# Side-chain changes in a minibinder against ribosomal protein uS8

The target was small ribosomal subunit protein uS8.

Target sequence: MVLLDPLADALSIIKNAEAVGKDSCTIRPASKLIGNVLKVMNDRGYIGDFEFVEDGKAGVYTVELIGRINKCGAIKPRYSVGVTEFERWEKQFLPAKNFGVLILTTPKGVISQYEARENNVGGQLLSFVY

Starting binder sequence: DEGMTEEEKREKLKEEMIQPLMSFEIGANYLRFNLNKKARKMEEEGYISEEELQEFIKATKEFEDSLQELLEIIKSFN

Predicted structure:
Amino acid sequence: MVLLDPLADALSIIKNAEAVGKDSCTIRPASKLIGNVLKVMNDRGYIGDFEFVEDGKAGVYTVELIGRINKCGAIKPRYSVGVTEFERWEKQFLPAKNFGVLILTTPKGVISQYEARENNVGGQLLSFVY
Amino acid sequence: DEGMTEEEKREKLKEEMIQPLMSFEIGANYLRFNLNKKARKMEEEGYISEEELQEFIKATKEFEDSLQELLEIIKSFN
């Protein structure tokens, strides 16, 4: 099955696996974008460790699930967000103040809106998790 | 007068409902994950059937769906 949005599919795999009580899941194929999003999720405590595993192709990620995700998903389209606009988008995608994170791609890399505020950079929205 | 617009008052009341619901949802979701994980282990060890496991998972999902519905309803208040 050819997937039109591999990031959205990866996040769905994670969400579905956690919902049924699995302690891990596999993301195929691996990509730099997906790995960068997983790192933000790990840094923010939503998933456990993940690792890249060779499969003779693009590779896979094996992801540890820890029961910290209420909901997650890709944001489409990937809205451009200026440094002064984060609150508007937090209100749209996150359930309350200081709950959850937005993950975006920026000139500083793939980071949460917290790091983006700290570094005074904007970017494009990729996903949310809470 | 409190110095707040009617729009600001409405948003404050909605937040007062959402904050405790989200705190409960986070804890409830963590509990449901661990209960489903234990139920899965019980099925693997033969203490319950696959049918019983699926009924348990379905029940915890229905609970999660109800909490999410409440959140969406509150967020939709105008």

All structures and binding effects described here were predicted by computation, and none was measured in an experiment.

## Step 1: Ile57→Phe

Ile57→Phe left predicted binding about the same. Both side chains reached from the binder's second helix to target Val20, so this hydrophobic contact seemed to accept a branched chain or a ring equally well. The starting design remained the parent, the best design so far and the basis for the next change.

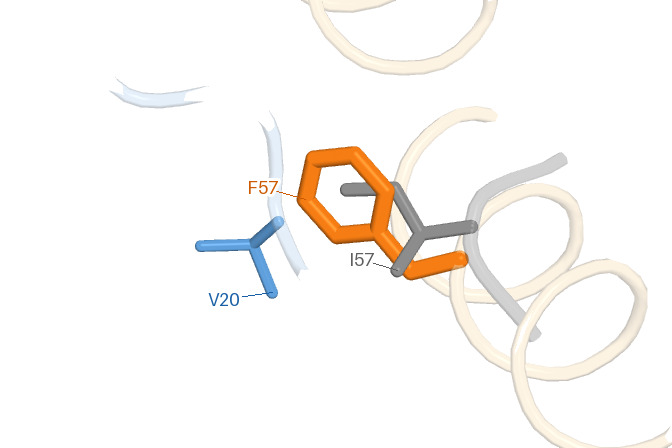
Ile57→Phe beside target Val20, with the old side chain in gray, the new one in orange and the target in blue. Only one of the repeated predictions is pictured each time, with dashes for its possible hydrogen bonds; a bond that most other predictions lack is treated as absent in the text.

## Step 2: Met22→Leu

With Met22→Leu, the design was predicted to bind about as tightly as the parent. Methionine, on the binder's first helix, lay against target Pro95, Phe99 and Tyr130. The shorter leucine no longer reached Tyr130, while binder Asn29 gained a hydrogen bond to target Asn70, which may have offset the loss. The change was not kept.

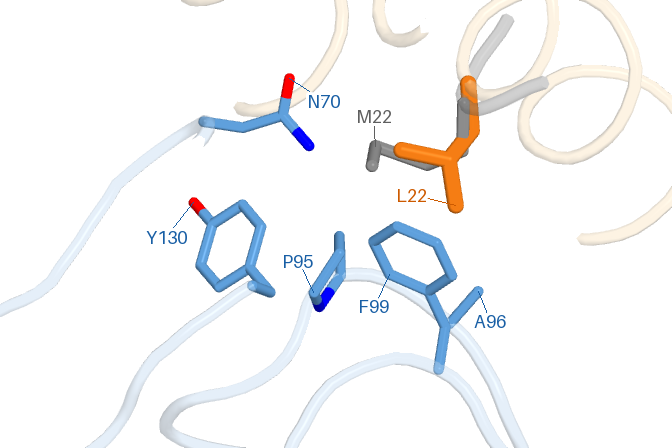
Met22→Leu with target Asn70, Pro95, Phe99 and Tyr130.

## Step 3: Tyr30→Leu/Ile57→Phe/Lys61→Gln

Tyr30→Leu/Ile57→Phe/Lys61→Gln was predicted to improve binding and became the parent. Binder Leu30, on the first helix, still met target Gly67, and Phe57 still met target Val20. On the second helix, Gln61 grazed target Ala19, whereas lysine had made no lasting contact. Binder Glu25 also settled against target Asn70, although binder Arg40 came near the like charge of target Lys22. Since Phe57 alone had been neutral, the gain probably involved one or both of the other changes.

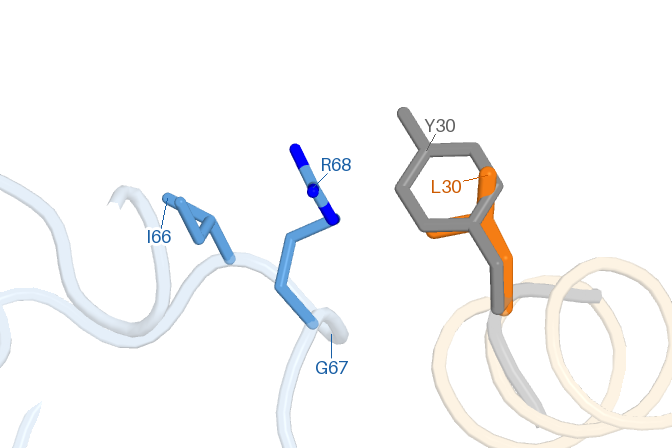
Tyr30→Leu with target Ile66, Gly67 and Arg68.

## Step 4: Asn29→Ala/Arg32→Leu/Phe33→Trp

Asn29→Ala/Arg32→Leu/Phe33→Trp gave a far poorer predicted binder and was dropped. In the parent's first helix, Asn29 hydrogen-bonded to the target backbone at Gly67 and Ile69, Arg32 rested on target Ala19, and Phe33 sat among target Glu18, Gly21, Lys22 and Leu65 to Gly67. The variant could not be placed reliably on the target. Losing the asparagine amide or crowding the phenylalanine site could each have contributed.

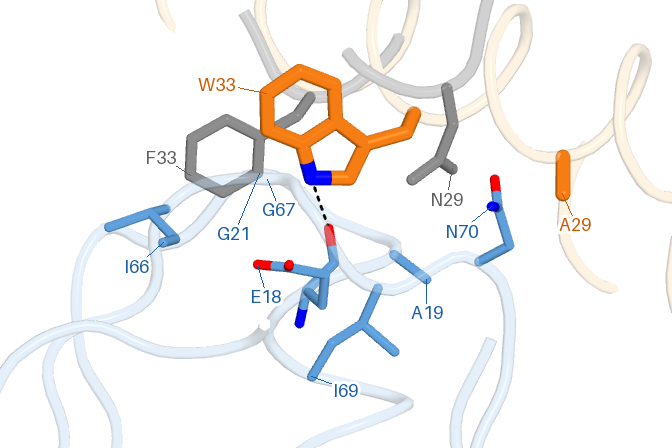
Phe33→Trp and Asn29→Ala with target Glu18, Gly21, Gly67 and Ile69.

## Step 5: Phe33→Ala/Asn36→Leu

Phe33→Ala/Asn36→Leu was predicted to impair binding severely, so the parent stayed. Alanine removed the ring that lay between the target's Gly21 and Gly67 loops. A helical turn away, leucine could not reproduce the hydrogen bond from binder Asn36 to the backbone of target Ala19. No dependable complex emerged, and the two losses could not be weighed separately.

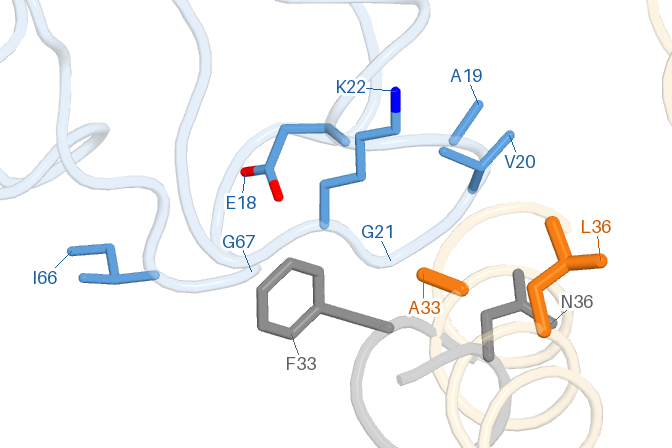
Phe33→Ala/Asn36→Leu with target Ala19, Val20, Gly21 and Gly67.

## Step 6: Glu15→Pro/Phe33→Ile

The Glu15→Pro/Phe33→Ile variant was predicted to bind much more weakly and was set aside. Its position on the target was uncertain. Binder Glu15 had only brushed target Lys97, but proline lacks a backbone amide hydrogen and might have disturbed the first helix. Isoleucine, though hydrophobic, may also have fitted poorly where a flat ring had lain against target glycines.

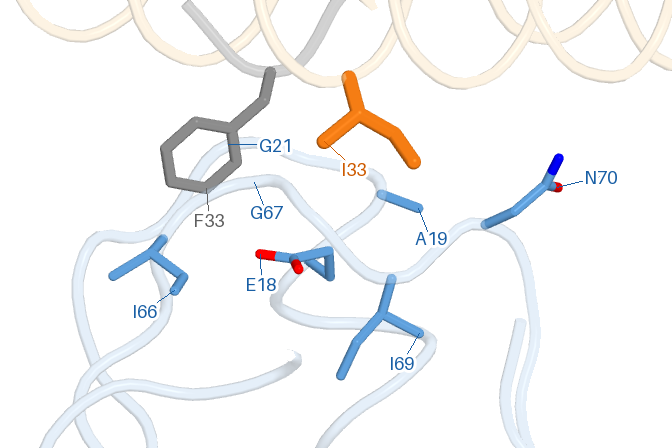
Phe33→Ile with target Glu18, Gly21, Ile66 and Gly67.

## Step 7: Asn36→Ile/Lys37→His/Arg40→Ser

A much poorer predicted binder resulted from Asn36→Ile/Lys37→His/Arg40→Ser, and the parent was retained. Binder Asn36 and Arg40 had hydrogen-bonded to the backbone of target Ala19 and Val20, respectively, and binder Lys37 had formed a salt bridge with target Asp23. The variant had no well-defined binding mode, plausibly because this stretch of the first helix lost its amide and its long, positive side chains together.

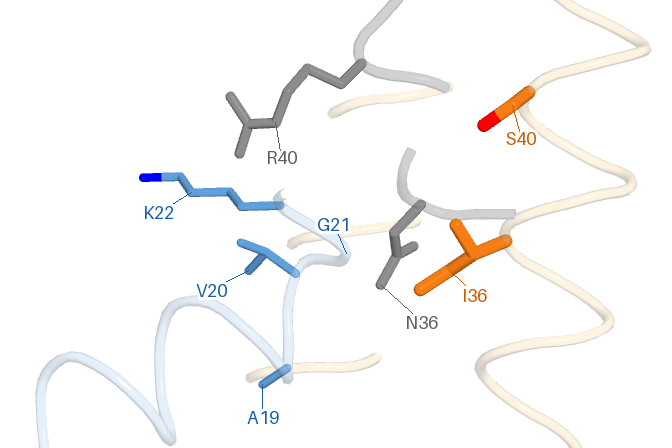
Asn36→Ile and Arg40→Ser with target Ala19, Val20, Gly21 and Lys22.

## Step 8: Glu15→Asp

Glu15→Asp made no appreciable difference to predicted binding and was not adopted here. Either acid only skimmed target Lys97. Shortening the side chain while preserving its charge apparently mattered little at so light a contact.

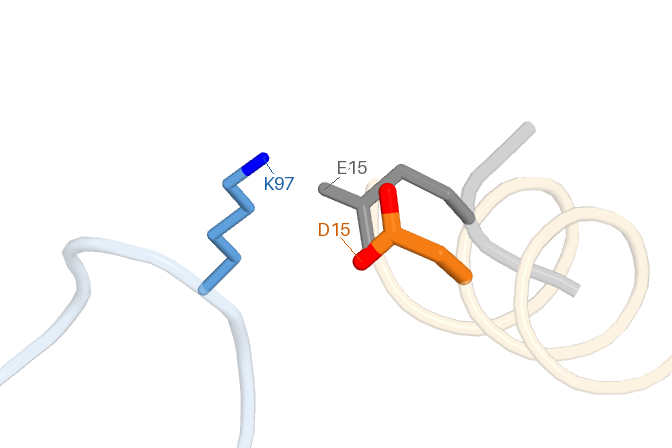
Glu15→Asp beside target Lys97.

## Step 9: Ile26→Trp/Asn29→Tyr

Ile26→Trp/Asn29→Tyr was predicted to impair binding greatly and was discarded. On the parent's first helix, Ile26 leaned on target Phe99, while Asn29 bonded to the target backbone and touched target Asn70. Large aromatic side chains on neighbouring turns may have held the helix away from this surface, but the variant's complex was too uncertain to show it.

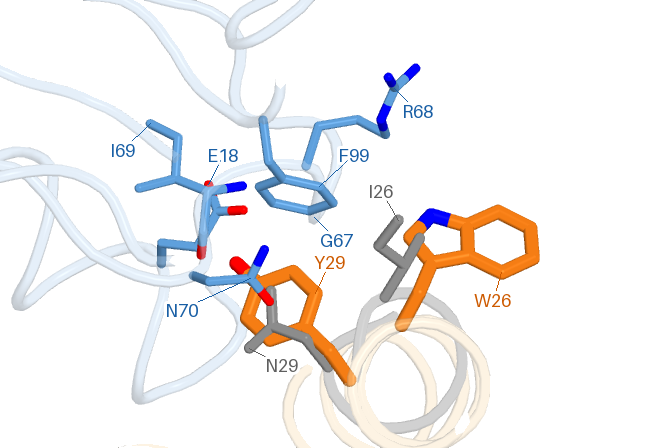
Ile26→Trp/Asn29→Tyr laid onto the parent's pose, with target Gly67, Ile69, Asn70 and Phe99.

## Step 10: Ile26→Val/Phe33→His/Glu64→Gly

With Ile26→Val/Phe33→His/Glu64→Gly, the design was predicted to bind far more weakly, and the parent stood. No trustworthy placement was found. Valine offered less surface to target Phe99, and histidine put a smaller, polar ring into the site of binder Phe33. Binder Glu64 had made only glancing contact with target Asn70, but glycine could have loosened the second helix. Any of these might have contributed.

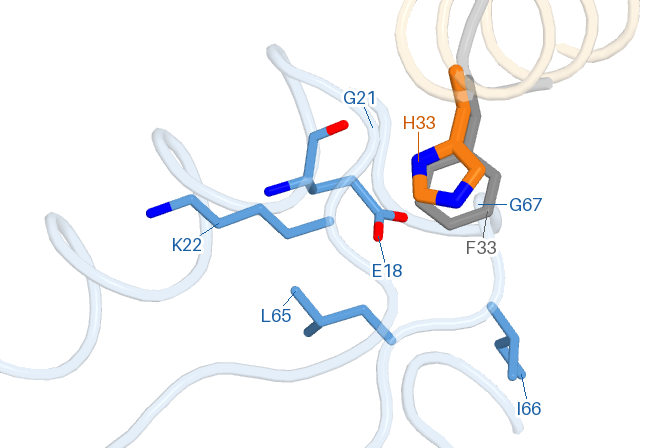
Phe33→His with target Glu18, Gly21, Leu65, Ile66 and Gly67.

## Step 11: Ile18→Ala

Ile18→Ala produced a better predicted binder, which became the parent. Isoleucine on the first helix had pressed against target Ala96, whereas alanine touched target Pro95 and Ala96 only lightly. Contacts appeared elsewhere: binder Gln19 met target Phe99, binder Met22 met target Asn70, and binder Lys75 hydrogen-bonded to the backbone of target Gln92. Removing bulk may have let the surrounding residues seat more closely.

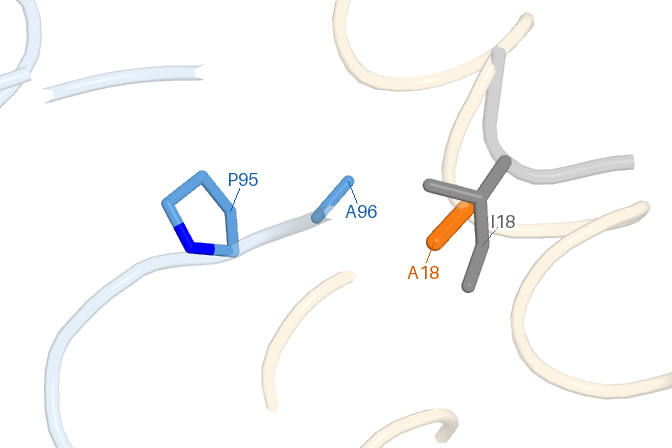
Ile18→Ala beside target Pro95 and Ala96.

## Step 12: Glu15→Asp/Glu25→Met

Glu15→Asp/Glu25→Met, both on the first helix, was predicted to improve binding and was carried forward. In this parent, Glu15 hydrogen-bonded to the backbone of target Lys97; aspartate preserved that bond but gave up contact with target Ala96. Binder Glu25 had rested against target Asn70, and Met25 hydrogen-bonded to it through its own backbone.

Binder Asn29 gained a bond to the backbone of target Gly67, binder Lys37 and Leu71 reached target Gly21 and Tyr130, respectively, and the charges of binder Arg40 and target Lys22 were no longer close. The neutral result of step 8 pointed toward Met25 as the cause, but came from a different parent.

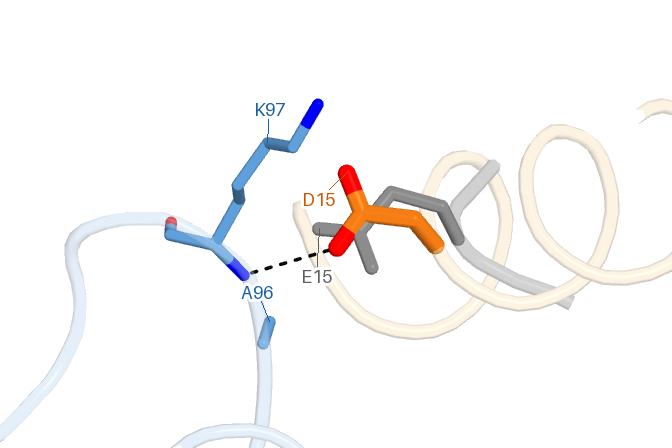
Glu15→Asp with target Ala96 and Lys97.

## Step 13: Arg40→Met/Leu71→Ala/Glu72→Asp

The Arg40→Met/Leu71→Ala/Glu72→Asp variant was a far poorer predicted binder and was not kept. Binder Met40 lay against target Gly21 and Lys22 but lacked arginine's hydrogen bond to the backbone of target Val20. On the second helix, Ala71 lost leucine's contacts with target Pro95 and Tyr130, while neither acid at position 72 engaged the target steadily. Binder Gln19 and Met22 also lost the contacts gained in step 11. The changes at 40 and 71 were the likelier causes, though neither was tested alone.

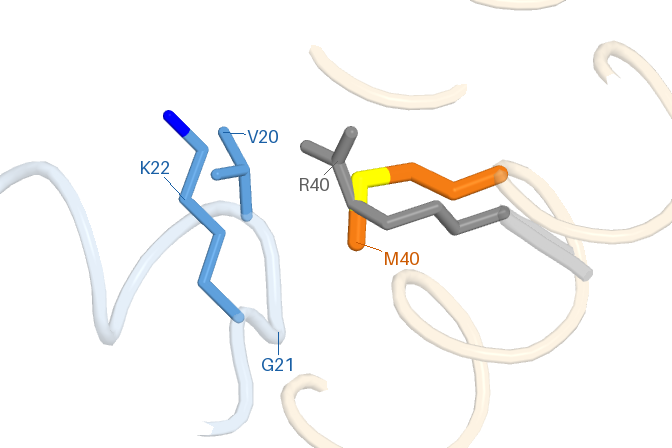
Arg40→Met with target Val20, Gly21 and Lys22.

## Step 14: Asn29→Arg

Asn29→Arg was predicted to impair binding, leaving the parent in place. Arginine still touched target Asn70, but traded the hydrogen bonds to the backbone of target Gly67 and Ile69 for a bond to the backbone of target Glu18. Binder Arg40 again approached the positive charge of target Lys22. The short amide seemed better matched to this loop than a long, flexible side chain.

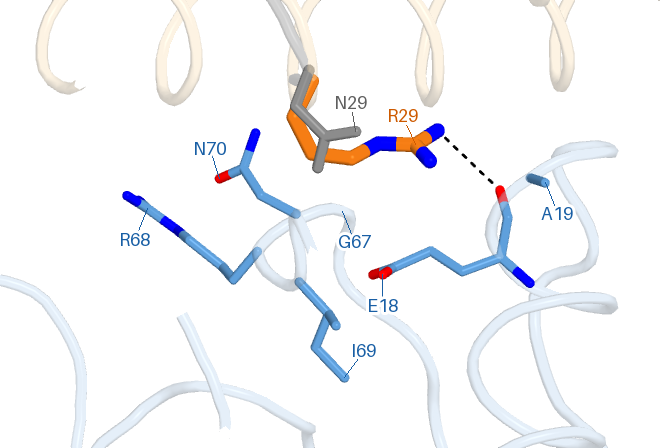
Asn29→Arg with target Glu18, Gly67, Ile69 and Asn70.

## Step 15: Phe33→Asn

Phe33→Asn gave a design predicted to bind much more weakly, and it was rejected. The ring had contacted target Glu18, Gly21, Lys22 and Leu65 to Gly67; with asparagine, the binder had no reliable position at all. This single change isolated the importance of Phe33. Glycines leave the backbone exposed, and a flat, nonpolar ring probably covered that surface as a small amide could not.

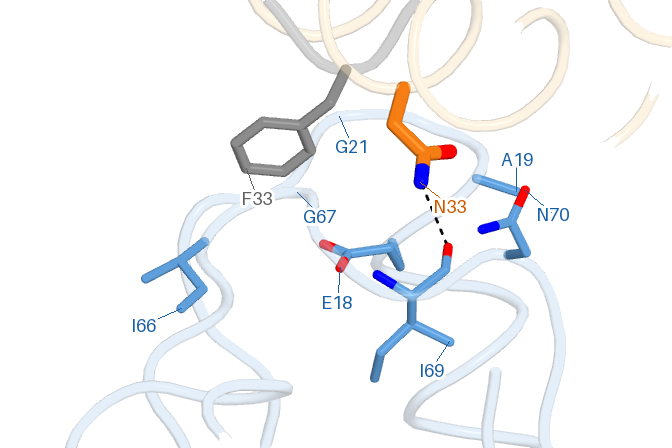
Phe33→Asn with target Glu18, Gly21, Ile66 and Gly67.

## Step 16: Met22→Phe/Glu64→Met

With Met22→Phe/Glu64→Met, the design was predicted to bind more tightly and became the parent. Binder Phe22 met target Asn70, Pro95, Phe99 and Tyr130, just as methionine had, and position 64 stayed at the fringe of target Asn70. Binder Lys37 and Leu71 lost their contacts with target Gly21 and Tyr130, and binder Arg40 neared the charge of target Lys22. These contacts did not explain the gain. A rigid ring may have suited the proline and aromatic patch, but Met64 could also have contributed.

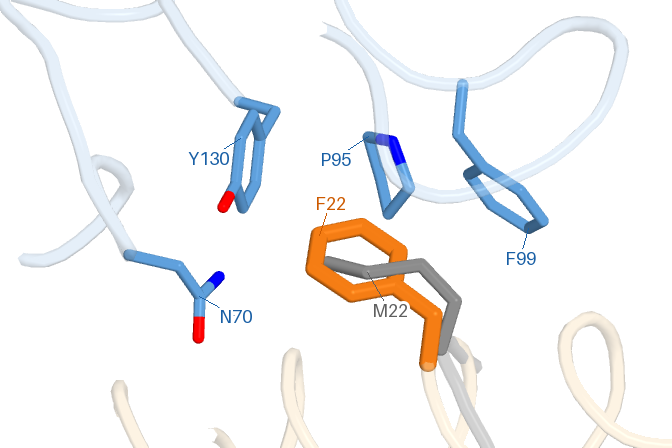
Met22→Phe with target Asn70, Pro95, Phe99 and Tyr130.

## Step 17: Lys75→Ile

Lys75→Ile made a poorer predicted binder and was dropped. Near the end of the second helix, lysine had hydrogen-bonded to the backbone of target Leu94. Isoleucine instead made a nonpolar contact with target Pro95, and binder Glu72 gained a salt bridge with target Lys71. Together these apparently failed to make up for the lost bond.

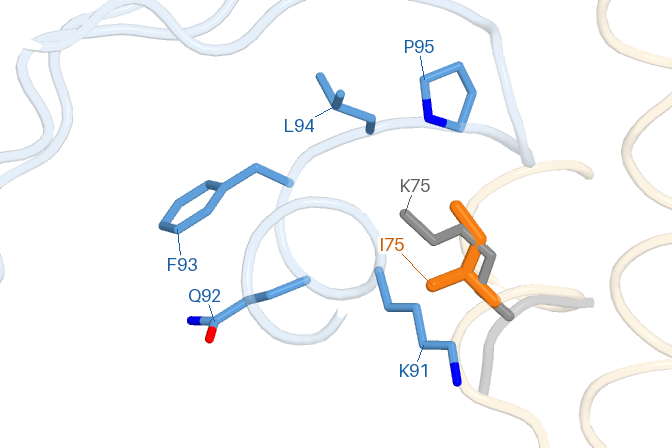
Lys75→Ile with target Lys91 through Pro95.

## Step 18: Phe22→Tyr/Asn29→Ser/Arg40→Tyr

Phe22→Tyr/Asn29→Ser/Arg40→Tyr was predicted to impair binding sharply, and the parent was retained. Binder Tyr22 stayed on target Pro95, Phe99 and Tyr130 and hydrogen-bonded to target Arg68, while Ser29 bonded to the backbone of target Gly67 and Ile69. Binder Tyr40, however, lost arginine's hold on target Val20 and Lys22. Binder Gln19 also released target Ala96 and Lys97, and binder Ile26 shifted from target Phe99 to Arg68. Losses at both ends of the interface probably outweighed the new bonds, with no single change clearly responsible.

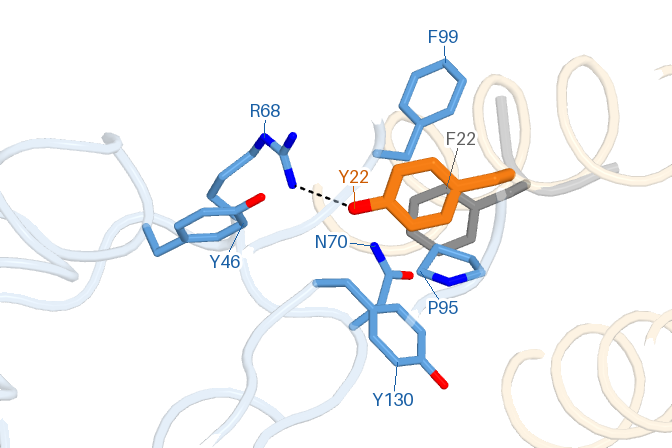
Phe22→Tyr with target Arg68, Pro95, Phe99 and Tyr130.

## Step 19: Phe57→Ala/Leu71→Phe

The Phe57→Ala/Leu71→Phe variant was predicted to bind far more weakly and was not adopted. Binder Ala57 fell short of target Val20, and binder Asn36 lost its hydrogen bond to the backbone of neighbouring target Ala19. Binder Phe71 touched target Pro95 as leucine had. Bulk at 57, whether isoleucine or phenylalanine, may have steadied the region around Val20, although a cost from the larger residue at 71 could not be excluded.

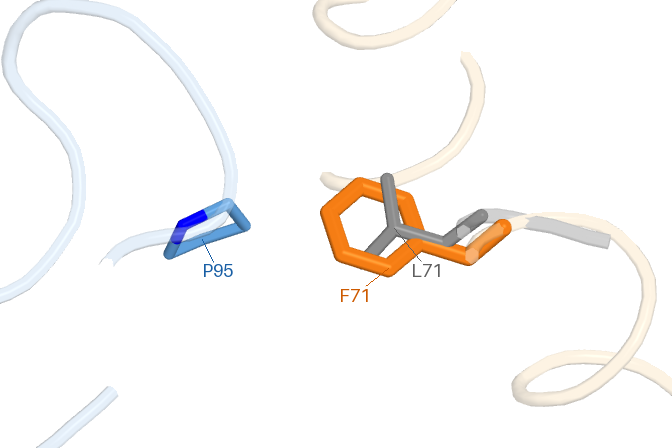
Leu71→Phe beside target Pro95.

## The resulting design and the target's preferences

The best design overall came from step 16 and was predicted to bind far more tightly than the start. It carried Glu15→Asp/Ile18→Ala/Met22→Phe/Glu25→Met/Tyr30→Leu/Ile57→Phe/Lys61→Gln/Glu64→Met, and its interface was modelled with confidence.

Final binder sequence: DEGMTEEEKREKLKDEMAQPLFSFMIGANLLRFNLNKKARKMEEEGYISEEELQEFFKATQEFMDSLQELLEIIKSFN

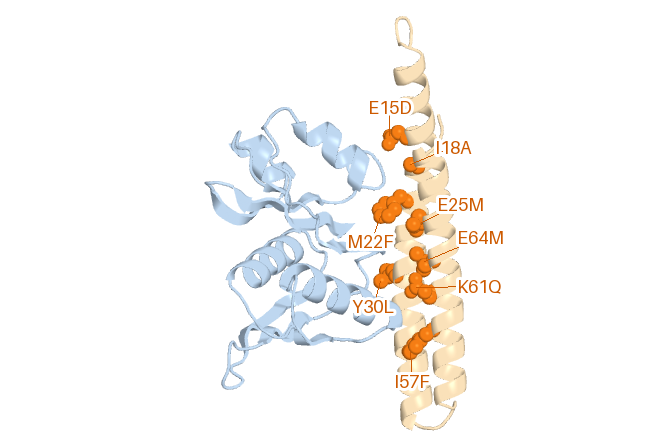
The whole final complex, with the target in pale blue, the binder in pale orange and side chains that differ from the start as orange spheres.

The predictions favored a first helix with nonpolar anchors. The best supported was binder Phe33, between the target's Gly21 and Gly67 loops. Position 22 suited a hydrophobic side chain against target Pro95, Phe99 and Tyr130, with phenylalanine in the best design, and binder Ile26 and Leu30 continued that face. At position 18, beside target Ala96, alanine was favored over the bulkier isoleucine.

Around these anchors, the predictions favored polar side chains that reached the target's backbone: binder Asn29 to target Ile69, Asn36 to Ala19, Arg40 to Val20, Asp15 and Gln19 to Lys97, and Lys75 to Leu94. Single changes supported Asn29 and Lys75, while the case for Asn36, Arg40 and the salt bridge from Lys37 to target Asp23 rested on combined changes. The favored second helix also supplied a sizeable hydrophobic residue at 57 for target Val20, Leu71 for target Pro95, and Gln68 to hydrogen-bond with target Tyr130.

The predictions argued against replacing binder Phe33 or exchanging side chains that bond to the target backbone for nonpolar ones. Large aromatics at 26 and 29, alanine at 57 or 71, and proline or glycine within the helices were also disfavored, though each was seen only alongside other changes.